# Designing a minibinder for a putative Longispora acetyltransferase

The target is a putative GNAT family acetyltransferase from Longispora, possibly one domain of it.

Target sequence: MIIRRATMADTAHLRALRIEALADAPLAFATKLDEALSRPNETWVEATARGAAGVEQVQFVAEVDGRIVGSSIGLARDDHTYVIGVYIQPAHRGRGLLGGIIGALAHWSVACGRPELRLDVTSAAAQRAYQKMGFVETGRGPGFTPLSTWSKVFMALPLPCAAVADGPGGHAR

Starting binder sequence: MEEAVATFPNRSGKVVILSFKDGKLIFRQGDTEVTVNLKAYSPEERRERLRILARQLPPRAAKLLEEVNR

The predicted pose of the binder on its target:
């Protein structure tokens, strides 16, 4: 497996993965599937360019056998990196890919002078996975949709954190 | 045939094809094809996902999702 920064060559695959994520986990994201299906290609190109540049945001991908099977985005904030768009294809879950992506985001965050990761979760399974990585709950709010039966849980991870430091073959350098 | 198909325009008028075959939802728009394997989930998780998606999509797609969810 490989954890790496997105490149412009990834644009079509990242669009497809994002649409898959919205169809697969419609309560986990603020964006709705019909909105994403309607976005012009230029918007996807621009989003990939921002993620590849690694300035105001960064995107990391998990690659298995030459295929992108997971991704997340880190948004630069004043004193933290805000982590969004976390998705791993179901067949590739439970194999350390989430930890690899979070480790890459943590490394980028520290290198940019941001001593904390923050994210929102909408499921108990996701909350437990992040707790095992050392994230702690910092608050709760309304879900992304009125249909959600779960509150959004805000979580934070102070950095540096040994539990999410380098995975094998990570881009931490 | 054990397929179900719905064709609908997105907000910009481009054609989206939603199909169901062999436990998989397949979304196709132009050169993009996306597959969601519903067999990866418990029946309860699958039903919840389909109900939520049916509320997000135009009527023809919503009807297909309701039929799959029976």
């Amino acid at each position: 497996m490989i954890i790496r920064r997105a490149t412009m060559a990834d644009t079509a695959h990242l669009r497809a993965l994002r649409i898959e994520a919205l169809a697969d986990a419609p309560l986990a994201f603020a964006t709705k599937l019909d909105e994403a299906l309607s976005r012009p290609n230029e918007t996807w190109v621009e989003a990939t360019a921002r993620g590849a540049a690694g300035v105001e945001q960064v995107q990391f991908v998990a690659e298995v056998d030459g295929r992108i099977v997971g991704s997340s985005i880190g948004l630069a904030r004043d004193d933290h990196t805000y982590v969004i768009g976390v998705y791993i294809q179901p067949a590739h879950r439970g194999r350390g890919l989430l930890g690899g992506i979070i480790g890459a985001l943590a490394h980028w965050s520290v290198a940019c002078g941001r001593p904390e990761l923050r994210l929102d979760v909408t499921s108990a399974a996701a909350q437990r996975a992040y707790q095992k990585m050392g994230f702690v709950e910092t608050g709760r709010g309304p879900g992304f949709t009125p249909l959600s039966t779960w509150s959004k849980v805000f979580m934070a991870l102070p950095l540096p954190c040994a539990a999410v430091a380098d995975g094998p073959g990570g881009h931490a350098r | 045939m054990e397929e179900a198909v719905a064709t609908f325009p997105n907000r910009s008028g481009k054609v989206v094809i939603l199909s169901f075959k062999d436990g998989k939802l397949i979304f196709r728009q132009g050169d993009t094809e996306v597959t969601v394997n519903l067999k990866a989930y418990s029946p309860e998780e699958r039903r919840e996902r389909l109900r939520i998606l049916a509320r997000q999509l135009p009527p023809r797609a919503a009807k297909l999702l309701e039929e799959v969810n029976r």

All structures and binding outcomes here come from computation, and none is measured.

## Asparagine 10 to serine, arginine 11 to alanine, leucine 53 to glycine

The binder's Asn10 hydrogen-bonds to the backbone of target Leu37, Arg11 forms a salt bridge with target Asp34, and Leu53 rests on target Ala23 and Pro26. What happens when all three shrink?

Predicted binding is greatly reduced, and no reliable binding mode emerges. Glycine removes a hydrophobic side chain and can loosen a helix, though any of the three changes may contribute.

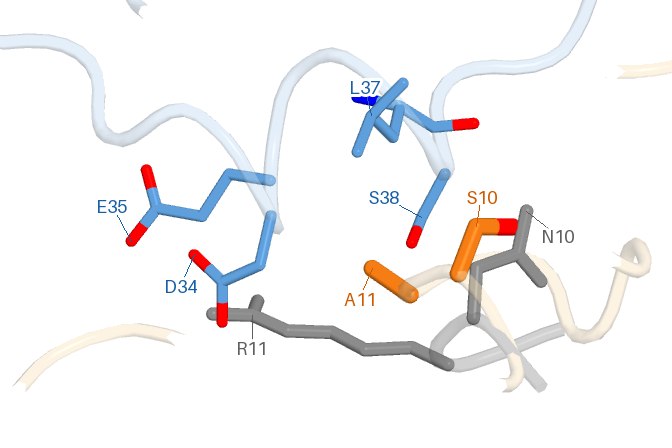
Arginine 11 to alanine and asparagine 10 to serine, overlaid on the parent pose, with old side chains gray, new ones orange and target Asp34, Leu37 and Ser38 blue. Only one of the repeated predictions is pictured each time, with dashes for its possible hydrogen bonds; the text counts only contacts that most of the models share.

## Arginine 11 to isoleucine, tyrosine 41 to phenylalanine

Binder loop residues Arg11 and Tyr41 make polar contacts with target Asp34 and Asp24, respectively. How do hydrophobic replacements fare?

The candidate shows sharply reduced predicted binding and cannot be placed with confidence. Neither new side chain can hydrogen-bond, which probably leaves both aspartates poorly partnered.

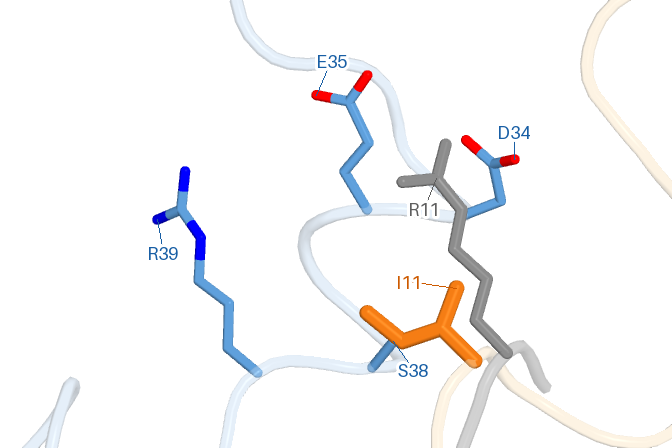
Arginine 11 to isoleucine, overlaid on the parent pose near target Asp34 and Ser38.

## Serine 12 to arginine, leucine 53 to methionine

The binder's Ser12 only grazes target Ser38, while Leu53, in the first helix, covers target Ala23 and Pro26. What do longer side chains do?

Predicted binding is reduced, and the binder's placement is uncertain. Flexible methionine may fit less snugly than leucine, or arginine may crowd the loop.

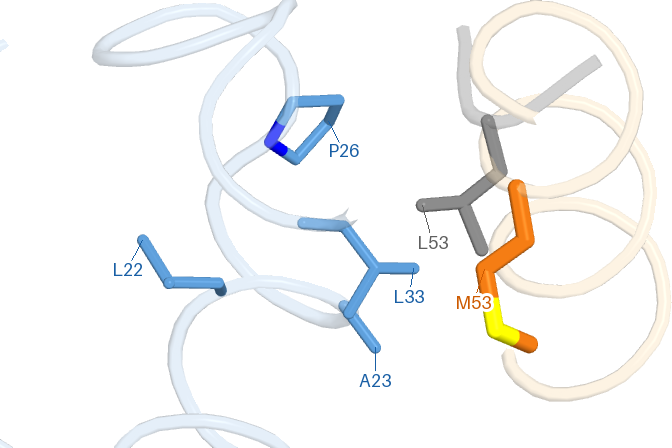
Leucine 53 to methionine, beside target Ala23 and Pro26.

## Arginine 11 to leucine, valine 34 to isoleucine

The binder's Arg11 touches target Asp34, Glu35 and Ser38, and its Val34 lies against target Ala16, Ile19 and Glu20. How does this pair compare with the parent sequence?

The changes reduce predicted binding. Binder Ile34 keeps valine's partners. Leu11 retains a backbone hydrogen bond to target Ser38 but offers target Asp34 no polar partner, a plausible cost. Binder Thr32 also loses its bond to target Arg15.

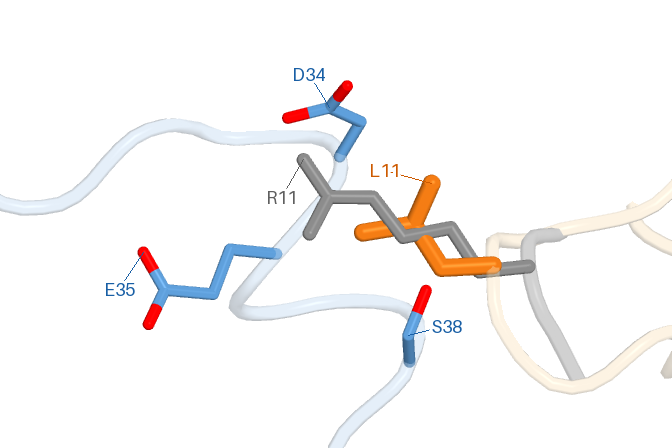
Leucine replacing arginine 11, near target Asp34, Glu35 and Ser38.

## Phenylalanine 27 to glutamate, glutamine 56 to aspartate

From the third strand, the binder's Phe27 meets target Ala23 and Leu33, while Gln56 leans on target Lys32. What follows from adding two acids?

Predicted binding is severely reduced, leaving no trustworthy model of the complex. Aspartate could in principle pair with lysine, but burying glutamate against a nonpolar patch is likely expensive.

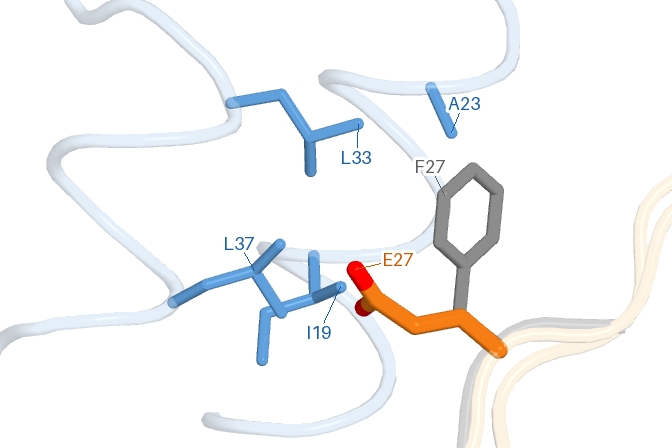
Phenylalanine 27 to glutamate, overlaid on the parent pose near target Ala23 and Leu33.

## Tyrosine 41 to leucine, leucine 53 to valine

The binder's Tyr41 hydrogen-bonds to target Asp24, and Leu53 spans target Ala23 and Pro26. How do smaller hydrophobic residues perform?

The result is reduced predicted binding. Binder Leu41 has no lasting target contact, and Val53 reaches only target Ala23. Both side chains seem too short, and leucine also lacks tyrosine's hydroxyl.

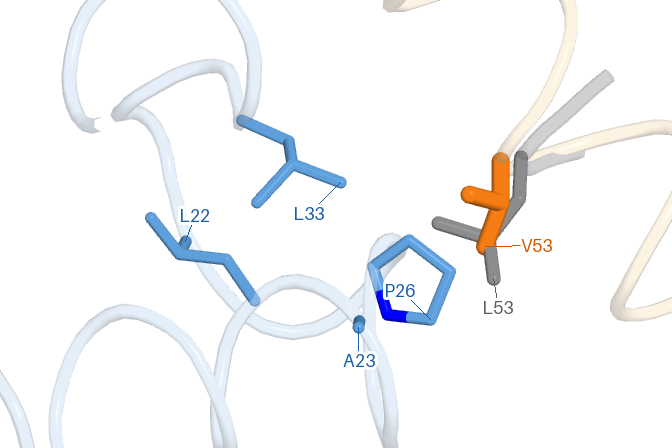
Leucine 53 to valine, with target Ala23 and Pro26.

## Arginine 11 to proline, leucine 57 to glutamine

The backbone of binder Arg11 hydrogen-bonds to target Ser38, and binder Leu57 sits against target Leu33 and Asp34. What do these loop changes bring?

Predicted binding is much reduced, with no dependable docking. Proline restricts the loop and has no backbone NH to donate, while glutamine makes a hydrophobic contact polar. Either could be responsible.

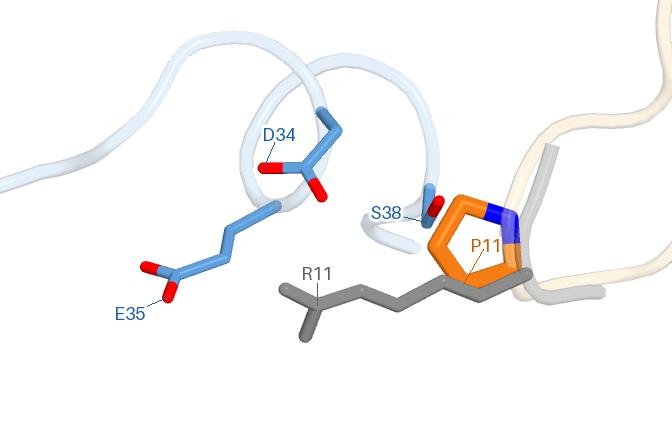
Arginine 11 to proline, overlaid on the parent pose beside target Asp34 and Ser38.

## Glutamate 3 to leucine, glutamate 48 to glutamine

The binder's Glu3 makes no regular target contact, and Glu48 just brushes target Leu27. What is the effect of removing both charges?

Predicted binding is improved, and this candidate becomes the parent sequence. Neither new residue holds a steady contact in this model, although binder Gln29 gains a hydrogen bond to target Arg15. Less negative charge may suit a site rich in acidic residues, but the contacts give no clear explanation.

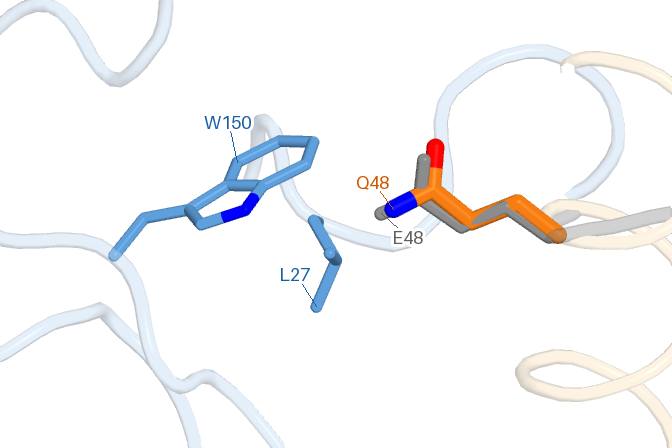
Glutamate 48 to glutamine, near target Leu27 and Trp150.

## Glutamine 56 to isoleucine, valine 68 to glutamate

The binder's Gln56 touches target Lys32, whereas Val68, in the second helix, has no consistent partner on the target. How does this candidate do?

It has reduced predicted binding. Binder Ile56 contacts target Pro26 instead, and Glu68 stays unengaged. Binder Gln29 and Thr32 both lose hydrogen bonds to target Arg15, suggesting that the binder sits differently.

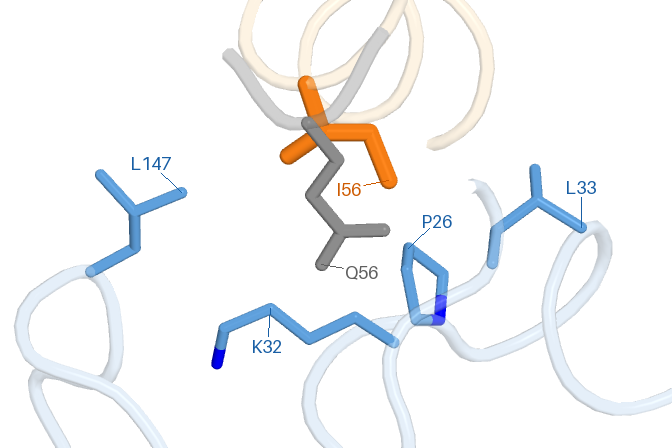
Glutamine 56 to isoleucine, among target Pro26, Lys32 and Leu33.

## Arginine 11 to tyrosine, leucine 53 to alanine

Binder Arg11 pairs with target Asp34, and binder Leu53 now contacts target Ala23, Pro26 and Leu33. What comes of an aromatic loop residue and a smaller helix residue?

Predicted binding is greatly reduced, and the pose is unreliable. Alanine probably leaves a hydrophobic gap, and the ring may fit the loop poorly.

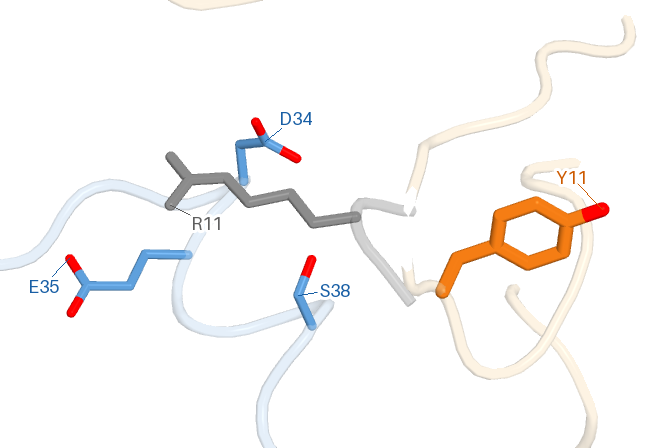
Arginine 11 to tyrosine, overlaid on the parent pose near target Asp34 and Ser38.

## Asparagine 10 to serine, arginine 11 to serine, arginine 51 to alanine

The binder's Asn10 and Arg11 engage target Asp34, Leu37 and Ser38, while Arg51 has no stable contact. What happens with small residues at all three positions?

These changes improve predicted binding, and all three enter the parent sequence. Binder Ser10 hydrogen-bonds to target Ser38. Ser11 bonds to target Asp34 through both side chain and backbone, and Ala51 skims target Leu147. Binder Ser12 and Lys14 gain bonds to target Ser38 and Arg39, respectively. Small polar residues may let the loop settle closer, making the salt bridge dispensable, though no change is tested alone.

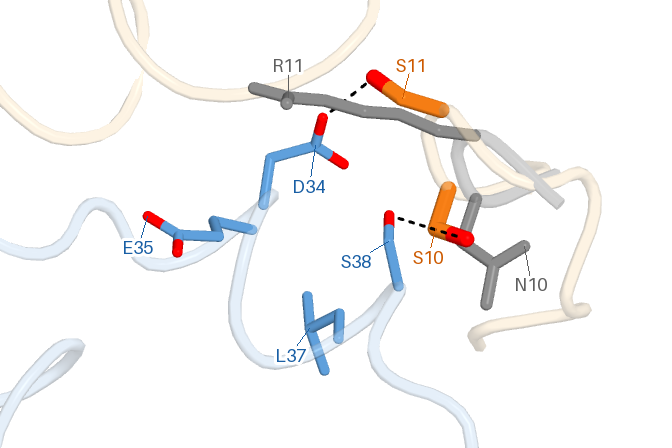
Arginine 11 and asparagine 10 to serine, beside target Asp34, Leu37 and Ser38.

## Leucine 53 to tyrosine, arginine 55 to glutamate, proline 58 to alanine

The binder's Leu53 lies on target Ala23 and Pro26, Arg55 on target Leu147, and Pro58 on target Asp34. How does this combination fare?

Predicted binding is heavily reduced, with no convincing placement. Tyrosine may be too bulky, but the charge reversal and the loss of a rigid proline could also matter.

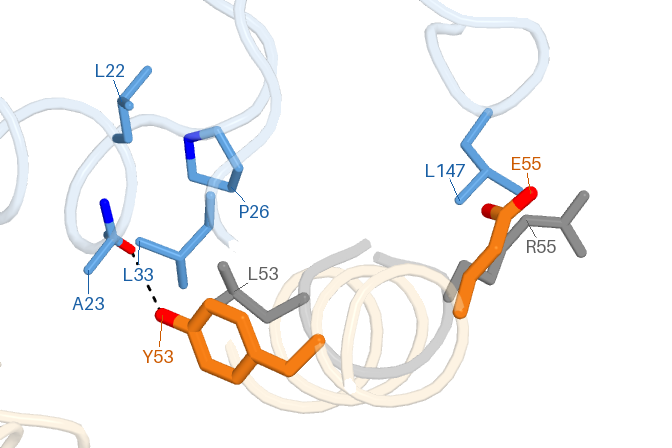
Leucine 53 to tyrosine and arginine 55 to glutamate, near target Ala23, Pro26 and Leu147.

## Phenylalanine 27 to glutamine, glutamine 56 to asparagine

Binder Phe27 covers target Ala23 and Leu33. Binder Gln56 touches target Lys32 and now bonds to the backbone of target Leu33. What do these two amides do?

They sharply reduce predicted binding, and no clear binding mode remains. Even uncharged, a polar residue seems a poor substitute for the ring, and asparagine may be too short to reach the backbone.

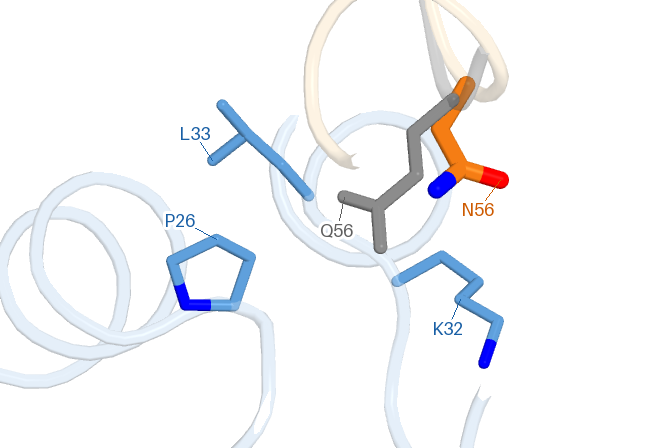
Glutamine 56 to asparagine, overlaid on the parent pose near target Lys32 and Leu33.

## Lysine 14 to phenylalanine, threonine 32 to glutamate

The binder's Lys14 hydrogen-bonds to the backbone of target Arg39, and its Thr32 bonds to target Arg15 and touches target Ala16. What is the net effect?

Predicted binding is reduced. Binder Glu32 forms a salt bridge with target Arg15, but Phe14 finds no steady partner, and Ser10 and Ser11 each lose a hydrogen bond. The new ion pair apparently cannot offset a loosened loop.

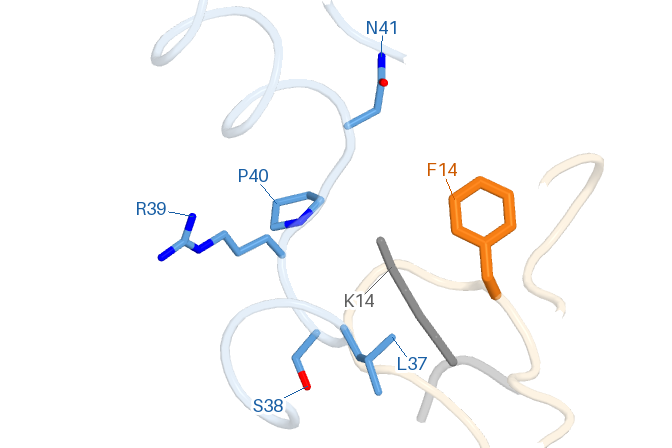
Lysine 14 to phenylalanine, near target Ser38, Arg39 and Pro40.

## Serine 10 to valine, valine 16 to isoleucine

Binder Ser10 and Val16 both contact target Leu37, and Ser10 also hydrogen-bonds to target Ser38. What does extra hydrophobic bulk do here?

This candidate's predicted binding is reduced. Both replacements still touch target Leu37, but position 10 loses its hydrogen bond. Binder Ser11 trades its bonds with target Asp34 for one with target Ser38, and Ser12 loses a backbone bond. The loop's polar network appears disturbed.

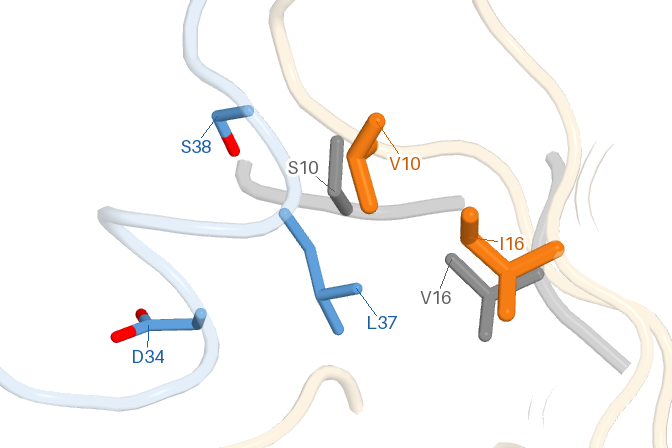
Serine 10 to valine and valine 16 to isoleucine, around target Leu37 and Ser38.

## Serine 10 to threonine, isoleucine 52 to valine

Binder Ser10 bonds to target Ser38, and binder Ile52 nestles against target Pro26, Leu27 and Leu147. What follows from adding one methyl group and removing another?

Predicted binding is essentially unchanged, so the parent sequence stays. Binder Val52 keeps all three partners. Thr10 still touches target Leu37 and Ser38, but its hydrogen bond and one from binder Ser12 disappear. The changes may be neutral or may cancel.

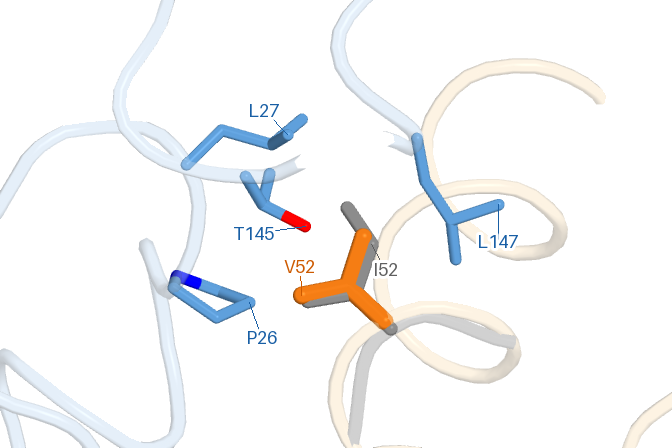
Isoleucine 52 to valine, among target Pro26, Leu27 and Leu147.

## Phenylalanine 27 to tyrosine, tyrosine 41 to aspartate

The binder's Phe27 faces target Ala23 and Leu33, and its Tyr41 hydrogen-bonds to target Asp24. How does the candidate respond to a new hydroxyl and a new acid?

Predicted binding is greatly reduced, and no pose can be trusted. The hydroxyl may be buried without a partner, and binder Asp41 probably repels target Asp24.

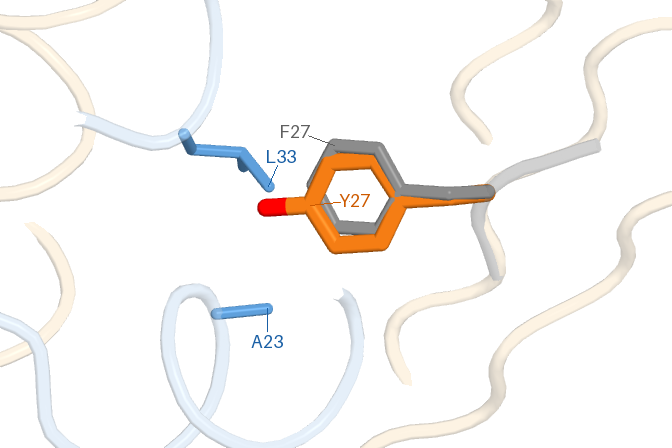
Phenylalanine 27 to tyrosine, beside target Ala23 and Leu33.

## Serine 19 to threonine, isoleucine 52 to valine

Binder Ser19, in the second strand, has no persistent target contact, while Ile52 meets target Pro26, Leu27 and Leu147. How does this pairing compare?

Predicted binding is improved, and both changes are kept. Binder Thr19 stays off the interface and Val52 retains the same partners, so the contacts do not explain the gain. Threonine's preference for strands might steady the fold.

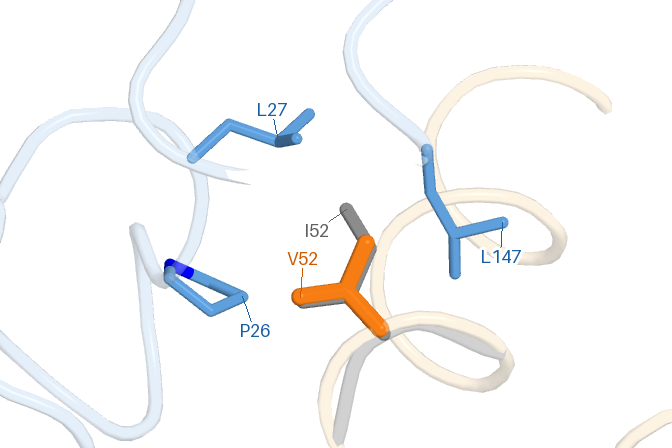
Isoleucine 52 to valine, with target Pro26, Leu27 and Leu147.

## The final design and what the target favors

That candidate is the best overall, with a confidently modelled interface and greatly improved predicted binding over the start. It carries Leu3, Ser10, Ser11, Thr19, Gln48, Ala51 and Val52.

Final binder sequence: MELAVATFPSSSGKVVILTFKDGKLIFRQGDTEVTVNLKAYSPEERRQRLAVLARQLPPRAAKLLEEVNR

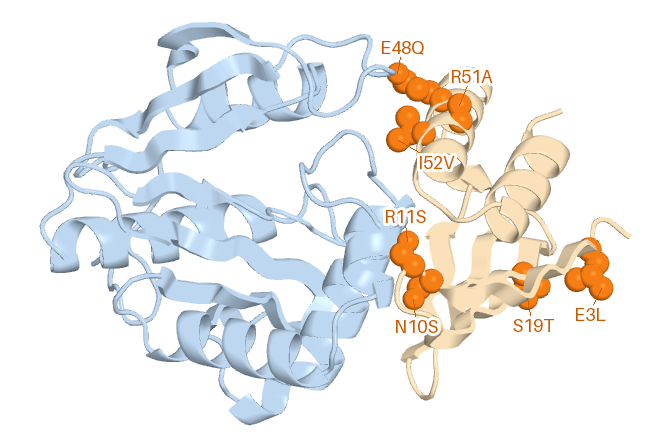
The final complex, with the target pale blue, the binder pale orange and changed side chains as orange spheres.

Because changes always come in groups, preferences at single positions are inferences. The predictions favor a hydrophobic center: binder Phe27 and Leu53 over target Ala23 and Leu33, and binder valine or isoleucine 52 against target Pro26, Leu27 and Leu147. Binder Val16, Val34, Val36 and Leu57 extend this packing.

Around that center, they favor hydrogen-bonding side chains. Serines at binder positions 10 to 12, with Lys14, grip target Asp34, Ser38 and Arg39. Binder Tyr41 and Arg49 hold target Asp24, Gln29 and Thr32 meet target Arg15, and Gln56 reaches the backbone of target Leu33. In the final model, binder Gln48 also bonds to target Thr149 and the backbone of target Leu147.

The predictions argue against polar groups at binder position 27, smaller or bulkier replacements for Leu53, hydrophobic residues or proline at 11, and giving up Tyr41 or Gln56. Added acids also warrant caution, since every candidate that introduces one has reduced predicted binding.